Replacements in a minibinder against an orphan protein from Pseudoalteromonas

The starting design is a 63-residue minibinder of three helices, modelled against an orphan protein from Pseudoalteromonas, or possibly one domain of it. All structures and binding effects described here are computed, and nothing has been measured.

Target sequence: MLIGAFLLWLPLSGHAHQLKAALSTVVVNETSSELELTHRYYLHDVEHAVAHLFGDEADIFSDRTAQNKFAEYVHAHIRLKQPNGQLLTLRNAGARIHKPFFFVYQQSTLPDDTARLSMQNTVLRDVWCAQVNMVNFKVHNTTRSLHFDGNDDWLSVNLEP

Starting design: MASDDDRARDERIRGFALAFLAQQLRSGGIDEEIVSNYLSQPRYRRLYEEALREVIRELRRAA

Predicted complex (target, then binder):
């Protein structure tokens, strides 16, 4: 009862209407020798973003073209590079809706050197300045995270065990 | 000794954790994947726990 009323008084007034967040996971598939990326977005945010970015008012559930446009947009706003500065070729591996989320998948050949990776992730930050993109790297039996907000561009993560 | 950039980033991460906790409590639901992300590494877990203590303190003050 009282918890709901107290949350209205917390210093969250800048976040009162909706939290803008995404969560991505980067995993090494050792069997296939591939790096696999899974990006999770709130479905409602994707619906708004597609309308804003592409002028498409279609229902995201029934409009495969809108789904594909968003997946391509995600692909264009995420880059990953090796310690030597060479960009990885991230392949678009499709999208899937599983309510209340929209998932976008990418894959890359496992790079020779994964000790330190650098990522750029600007997805939805051109729609909402308050967007936070969290990325969880599960490489070499370790978990390390990046937190993209504000004017973040390239961030690096040390993945050595 | 942490750099000013590291401290500023910690403040933003903690601030987001606070906003996340408040929204989850208001909505009555928990985004367990975001919770798991915070709890899976020491730096993020510490910041999340600081945010949680702040929420609890605010709830106690208002009681």

The binder lies across several target strands and their adjoining loops. On helix 1, R9 and R12 form salt bridges with target D152, and R12 also pairs with target D149. F16 rests on a largely nonpolar patch of target L19, V132, M134 and H147. Loop residue D31 pairs with target R40, while I34 and N37 on helix 2 meet target M134 and L23, respectively. Y44 on helix 3 lies against target S145 and H147. Below, residues are the binder's unless marked as the target's. Each variant is built from and compared with the current lead, initially this design.

Variant 1. A19→E/A22→R replaces two helix 1 alanines, the first grazing target L19 and the second target L7 and L10. Predicted affinity falls sharply, and the variant is dropped. No reliable binding pose emerges. A long, charged arginine may suit the leucines near position 22 poorly, but the two replacements cannot be judged separately.

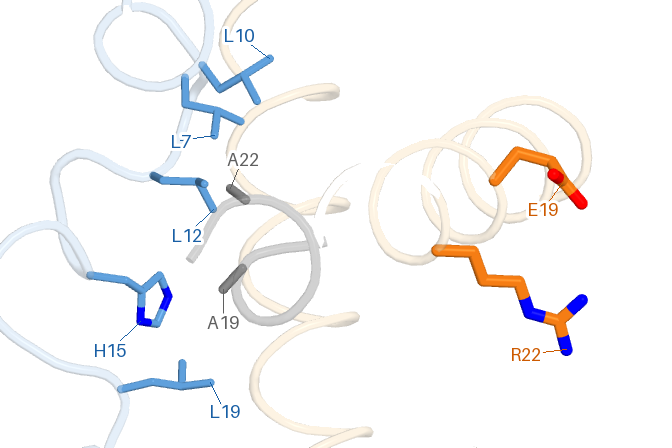
A22→R and A19→E overlaid on the earlier pose near target L7, L10 and L19, with old side chains in gray, new ones in orange and target residues in blue. In every panel, a dashed line is a polar contact in that particular model; some don't hold up in repeat predictions, and the text doesn't count them.

Variant 2. F16→D/A19→L removes the ring that covers target L19, V132, M134 and H147, and enlarges the alanine beside target L19. The modelled interface improves, making this the current lead. D16 touches target V132 and hydrogen-bonds to target H147, although it sits near the like charge of target D149. L19 finds no consistent partner. The binder shifts, and Y38 settles onto target M134 and H147. Removing the ring may allow this new seating, in which a tyrosine covers part of the vacated patch.

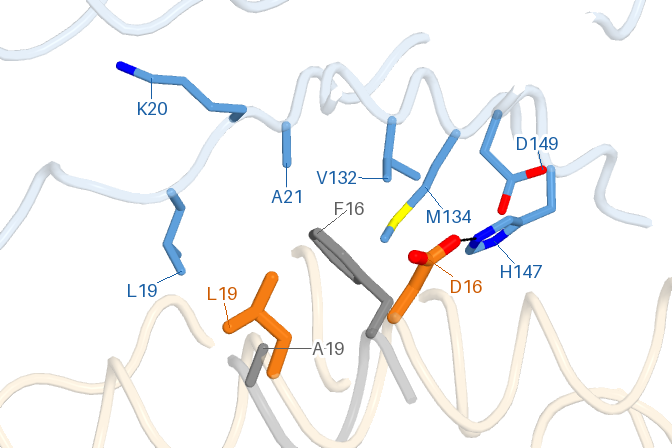
F16→D and A19→L with target L19, V132, M134, H147 and D149.

Variant 3. Q23→Y/N37→I changes a helix 1 glutamine lying on target L19 and a helix 2 asparagine that touches target L23 and M134 and hydrogen-bonds to target N136. The pair is predicted to diminish binding greatly, so the lead stands. The complex cannot be modelled with confidence. A branched isoleucine may crowd the target strands, or the tyrosine may be too bulky.

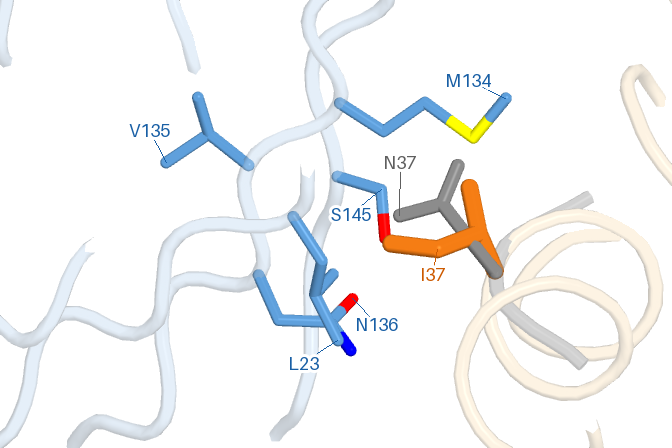
N37→I with target L23, M134, N136 and S145.

Variant 4. R9→K/R12→K/D16→E/S40→A alters both arginines paired with target D152, the aspartate bonded to target H147, and a helix 2 serine bonded to target S145. The modelled interface deteriorates badly, leaving no dependable pose, and the set is discarded. Every charge is preserved, which suggests that side-chain reach or hydrogen-bond geometry matters in at least one of these places.

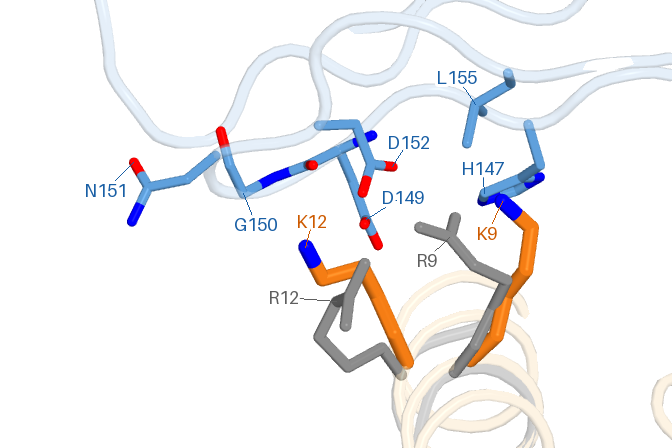
R9→K and R12→K overlaid on the earlier pose beside target H147, D149 and D152.

Variant 5. D16→T/Q23→M/R26→N runs along helix 1, where the old residues meet target V132, H147 and D149, target L19, and target L10 and P11, respectively. It is expected to reduce affinity and is not kept. T16 touches target V132 and H147 without the hydrogen bond, M23 stays on target L19, and N26 reaches only target L10. Q41 also loses its packing on target R144 and S145. Removing the like-charge pair evidently does not make up for the other changes.

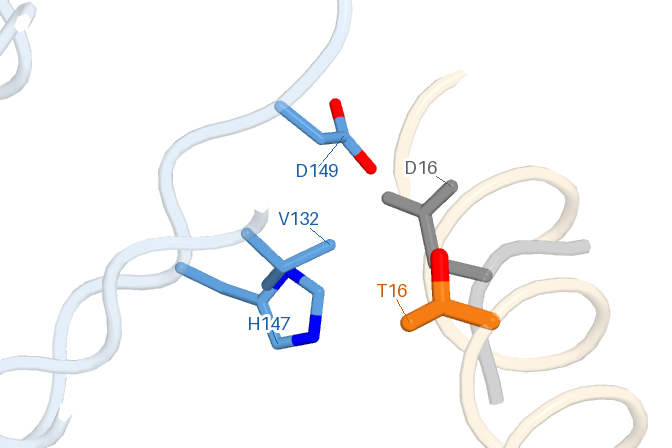
D16→T with target V132, H147 and D149.

Variant 6. F20→Y/I34→V adds a hydroxyl to the helix 1 ring lying on target L19, A21, V132 and M134, and shortens the isoleucine on target M134. Predicted affinity drops steeply, and the lead is unchanged. No credible pose is found. Both replacements could weaken the same nonpolar patch, one by introducing a polar group and the other by withdrawing a carbon.

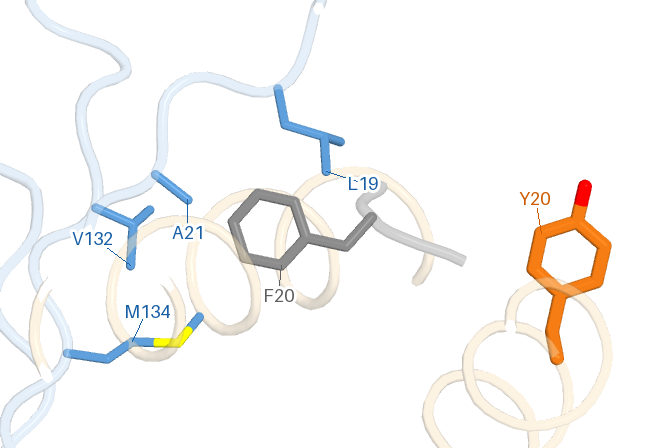
F20→Y overlaid on the earlier pose among target L19, A21, V132 and M134.

Variant 7. R9→K/S27→V/S36→E/Q41→M changes the arginine that binds target D152 and the backbone of target H147, two serines without steady partners, and a loop glutamine on target R144 and S145. This is predicted to boost binding and becomes the current lead. In a shifted pose, K9 keeps both of those links and adds a salt bridge to target D149. E36, on helix 2, pairs with target K138 and hydrogen-bonds to target T143. M41 lies along target R144 and S145, while V27 stays free. The added charge pairs are a plausible cause, though none is tested alone.

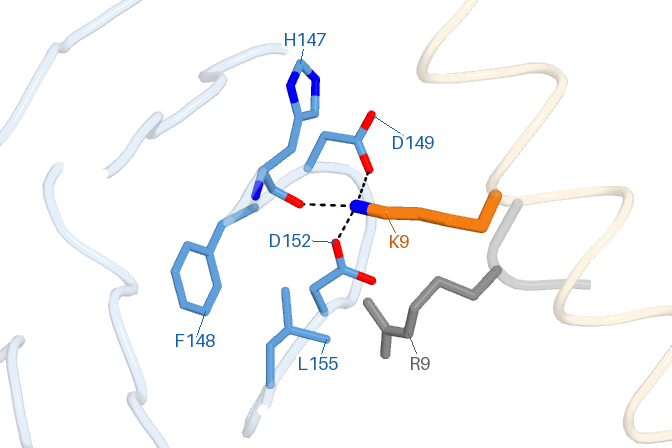
R9→K with target H147, D149 and D152.

Variant 8. R12→I/F20→M/A22→Y replaces the arginine bridging target D149 and D152, the ring on target L19, and an alanine now against target F6. A large loss of affinity is predicted, and the variant is set aside. Its placement on the target is uncertain. Isoleucine cannot pair with the acidic loop, and tyrosine may overfill the space at position 22.

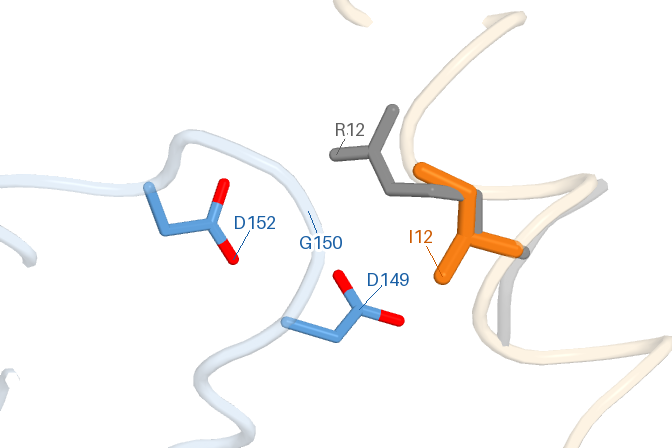
R12→I overlaid on the earlier pose beside target D149, G150 and D152.

Variant 9. F20→M/E33→Q/I34→L/E54→Y involves residues touching all three of target L19, M134 and L2, through F20, I34 and helix 3's E54, respectively. E33, on helix 2, lies on target L23, pairs with target K138 and bonds through its backbone to target N136. The modelled interface deteriorates severely, so the lead stays. With no trustworthy pose, the cause is unresolved, although F20→M is shared with the previous variant.

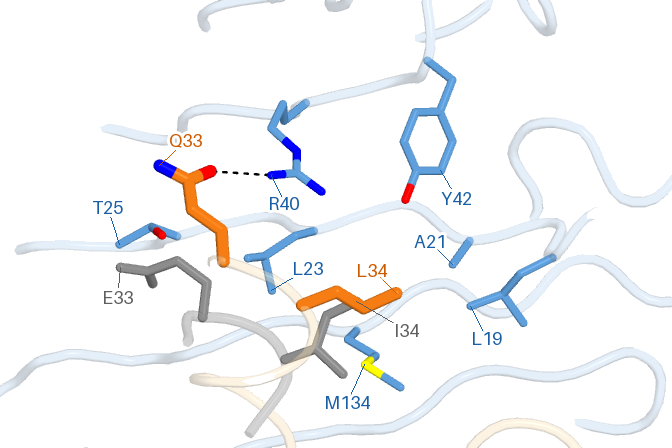
I34→L and E33→Q near target L23, R40 and M134.

Variant 10. E33→D/E36→S/Y38→N/Y44→L shortens both glutamates paired with target K138 and removes two tyrosines, Y38 on target M134 and H147, and Y44 along target S145 to H147. The set is expected to reduce affinity greatly and is rejected. No convincing complex forms in the model. Losing both rings around target H147 at once may leave too little contact there.

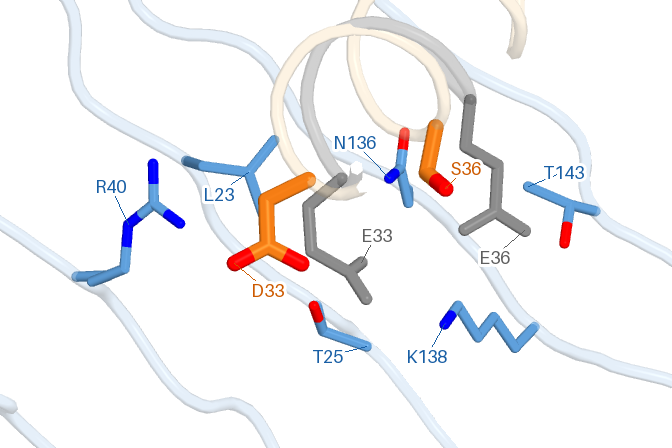
E33→D and E36→S overlaid on the earlier pose near target L23, N136, K138 and T143.

Variant 11. R12→A/L19→M/E36→V/N37→A removes the salt bridges to target D149, D152 and, from position 36, K138. It also changes the leucine on target H17 and L19 and the asparagine bonded to target V135, N136 and L146. Predicted affinity falls a long way, and nothing is carried forward. A12 and M19 have no stable contacts, while V36 and A37 merely rest on target T143 and M134. The pose moves, and K9, I13 and D16 each lose a contact with target H147. This suggests that R12 helps hold helix 1 in place.

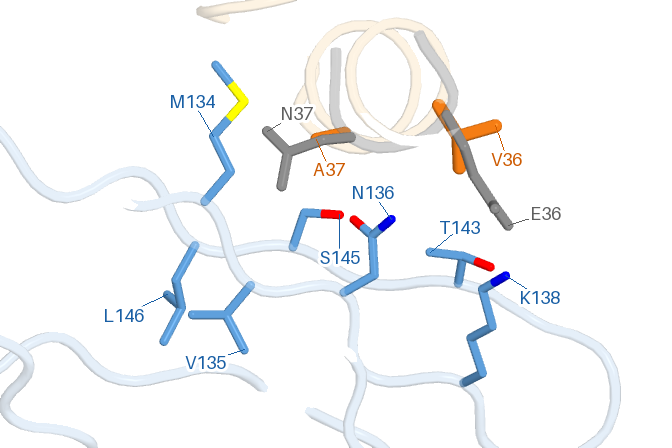
N37→A and E36→V with target M134, N136, K138 and T143.

Variant 12. D16→F/N37→S restores the original ring in place of the aspartate bonded to target H147, and shortens the asparagine bonded to target V135, N136 and L146. The model predicts much weaker binding and gives no secure pose, so the lead holds. The ring may now compete with Y38 for space, though the serine could also be responsible.

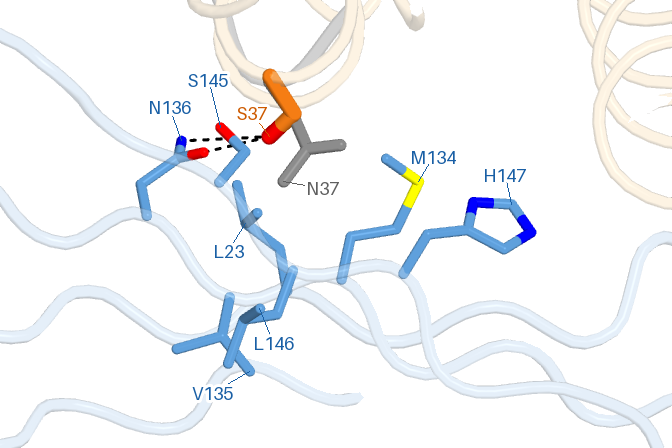
N37→S with target M134, V135, N136 and L146.

Variant 13. L19→E/Y44→L replaces the leucine on target H17 and L19, and the tyrosine that lies along target S145 to H147 and bonds to the backbone of the latter. Predicted affinity rises, giving a new current lead. E19 still touches target L19, but L44 only brushes target S145 and H147. As the binder shifts, E33 pairs with target R40 and N37 reaches target L23, while E36 loses its polar links. These contacts do not clearly explain the gain. Both replacements appeared earlier in much poorer variants, so their company matters.

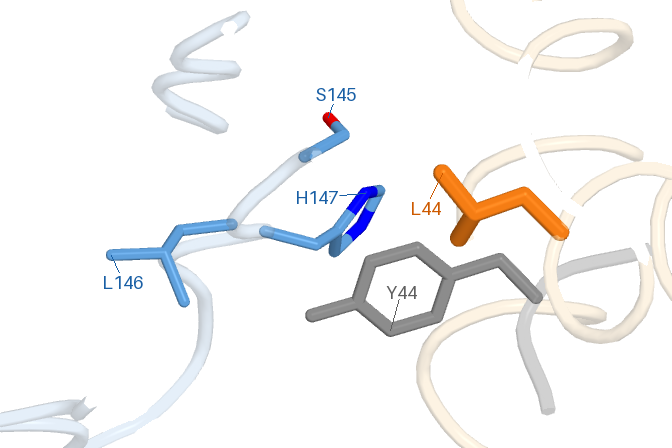
Y44→L with target S145, L146 and H147.

Variant 14. L25→V/I34→M/N37→G changes a helix 1 leucine grazing target F6 and L7, the isoleucine on target M134, and the asparagine that touches target L23 and M134 and bonds to target S145. The combination is expected to enhance affinity and becomes the current lead. V25 settles on target L7, M34 spans target L23 and M134, and G37 makes only slight contact. The pose adjusts, with E33's backbone bonding to target N136 and D16 trading its hydrogen bond to target H147 for packing. Glycine may let helix 2 approach the strands while the flexible methionine covers target L23.

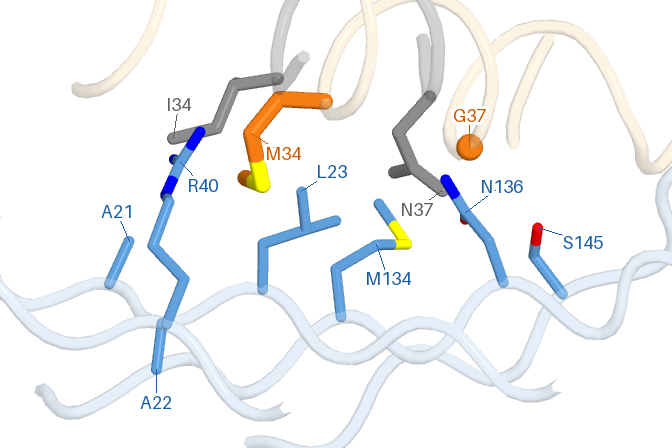
I34→M and N37→G with target L23, M134, N136 and S145.

Variant 15. R26→Q/L44→I replaces the arginine on target L10 and the leucine now resting on target H147. It is predicted to diminish binding substantially and is not adopted. Neither new residue holds a contact. The binder moves, costing R12 its salt bridge to target D152 and Y38 its hydrogen bond to target H147. Glutamine may be too short, or isoleucine wrongly shaped, to support the earlier pose.

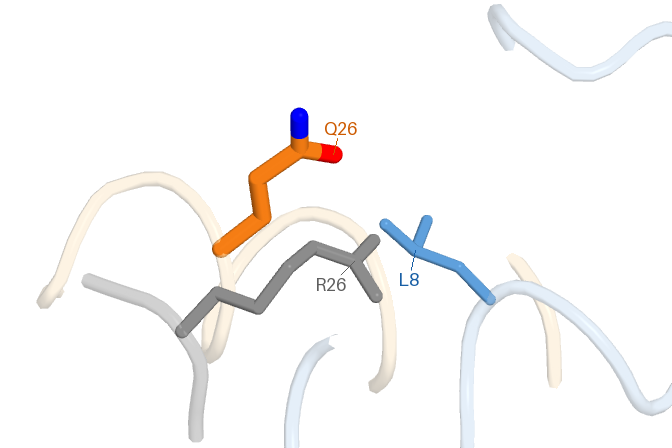
R26→Q near target L8, with the old binder overlaid on the new pose.

Variant 16. D16→E/E19→Q/F20→H/E33→R changes the aspartate against target V132, H147 and D149, two residues at target L19, and the glutamate paired with target K138. The modelled interface deteriorates drastically, and the lead is retained. No pose is well supported. A longer acid might approach target D149 too closely, and histidine brings polarity to a nonpolar patch, but neither effect is isolated.

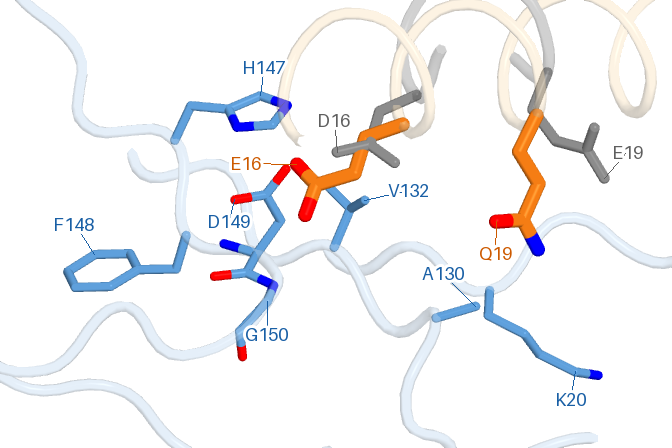
D16→E and E19→Q overlaid on the earlier pose near target V132, H147 and D149.

Variant 17. D16→S/F20→L/E33→R/E36→K shrinks the aspartate near target D149, replaces the ring skimming target L19, and reverses both charges paired with target K138. Predicted affinity is about the same, so the lead stays. S16 makes only faint contact, and L20 lies on target L19. R33 keeps its contact with target L23 and its backbone bond to target N136, and K36 rests on target T143. The salt bridges to target K138 therefore seem dispensable, unless other changes offset their loss.

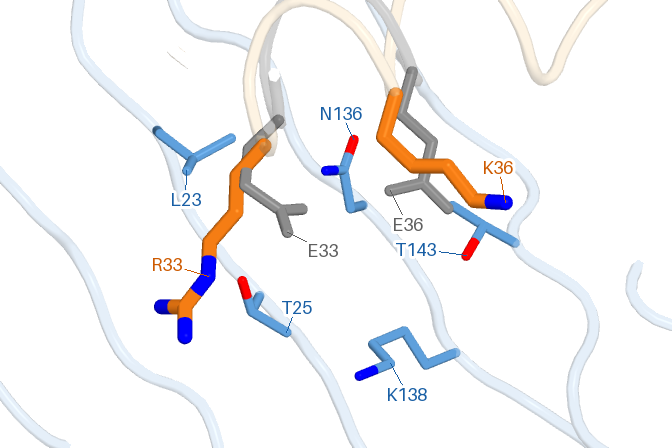
E33→R and E36→K with target L23, N136, K138 and T143.

Variant 18. S40→L/M41→K replaces the serine bonded to the side chain and backbone of target S145, and the methionine on target R144 and S145. This is expected to reduce affinity and is dropped. L40 covers target T143 to S145 without hydrogen bonds, and K41 scarcely reaches target S145. E33 loses its salt bridge, and E36 leaves target T143. Leucine's bulk seems a poor substitute for the serine's bonds, and lysine may be repelled by target R144.

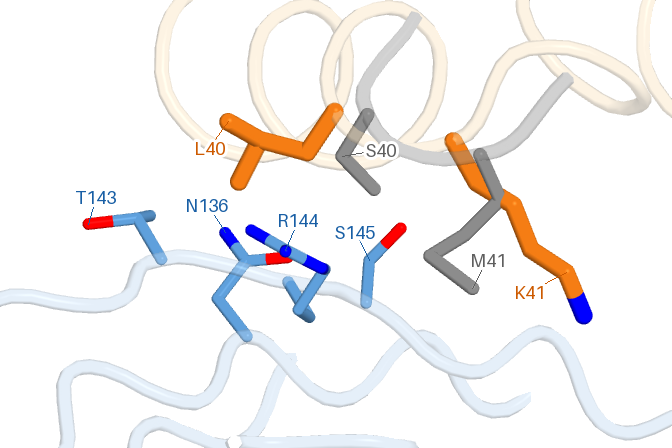
S40→L and M41→K with target T143, R144 and S145.

Variant 19. K9→R/D16→T/M41→Q/I56→V changes the lysine paired with target D152, the aspartate on target V132, H147 and D149, the methionine on target R144 and S145, and a helix 3 isoleucine with no steady partner. Predicted affinity falls, and the lead is kept. R9 retains the salt bridge, and R9 and Q41 bond to the backbones of target H147 and S145, respectively. T16 touches target V132 and H147, V56 stays free, and Y38 loses its hydrogen bond. The new backbone bonds may not repay that loss and the missing methionine packing.

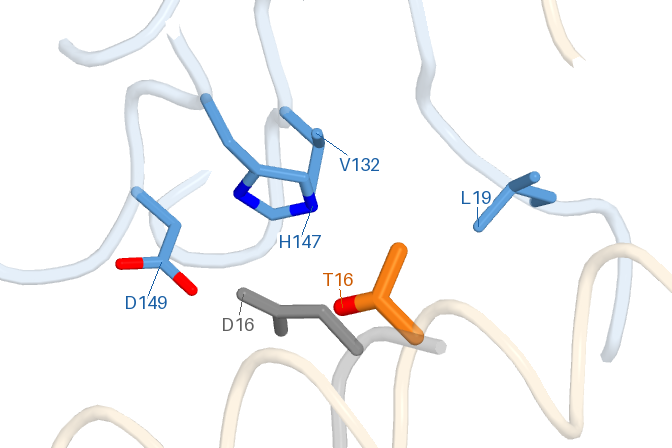
D16→T with target L19, V132, H147 and D149.

The best design overall is variant 14, which is predicted to bind far better than the start and has a confidently modelled interface. Its net replacements are R9→K/F16→D/A19→E/L25→V/S27→V/I34→M/S36→E/N37→G/Q41→M/Y44→L.

Final design: MASDDDRAKDERIRGDALEFLAQQVRVGGIDEEMVEGYLSMPRLRRLYEEALREVIRELRRAA

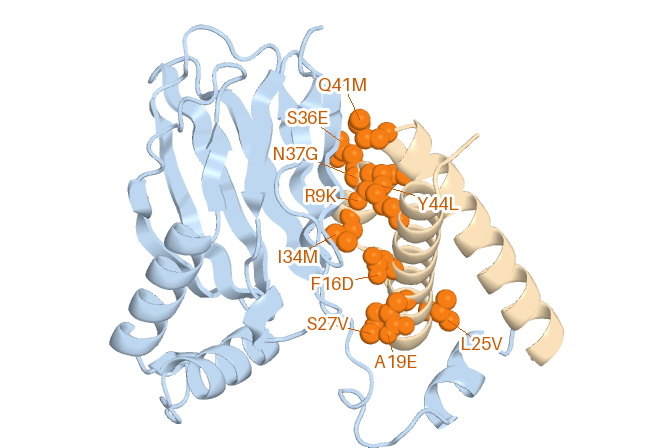
The whole final complex, with the target in pale blue, the binder in pale orange and side chains that differ from the start as orange spheres.

Since replacements were always made in groups, the preferences of this target are inferences. The predictions favor positive charge facing the acidic loop of target D149 and D152, with lysine at binder position 9 and arginine at 12. Every variant lacking R12 fares far worse. Position 16 appears to suit a short polar residue, aspartate or perhaps serine, while variants with glutamate or threonine lose ground.

Over target L19, L23, M134 and H147, the predictions favor nonpolar cover from phenylalanine or leucine at 20, methionine at 34, tyrosine at 38 and leucine at 44, with glycine at 37 leaving room. Along target T143 to S145, they favor a hydrogen-bonding serine at 40 followed by methionine at 41. Glutamates at 33 and 36 complement target K138, though their charge looks negotiable. The predictions argue against bulky residues at 22, polar rings at 20, shorter side chains at 26, and isoleucine at 37 or 44.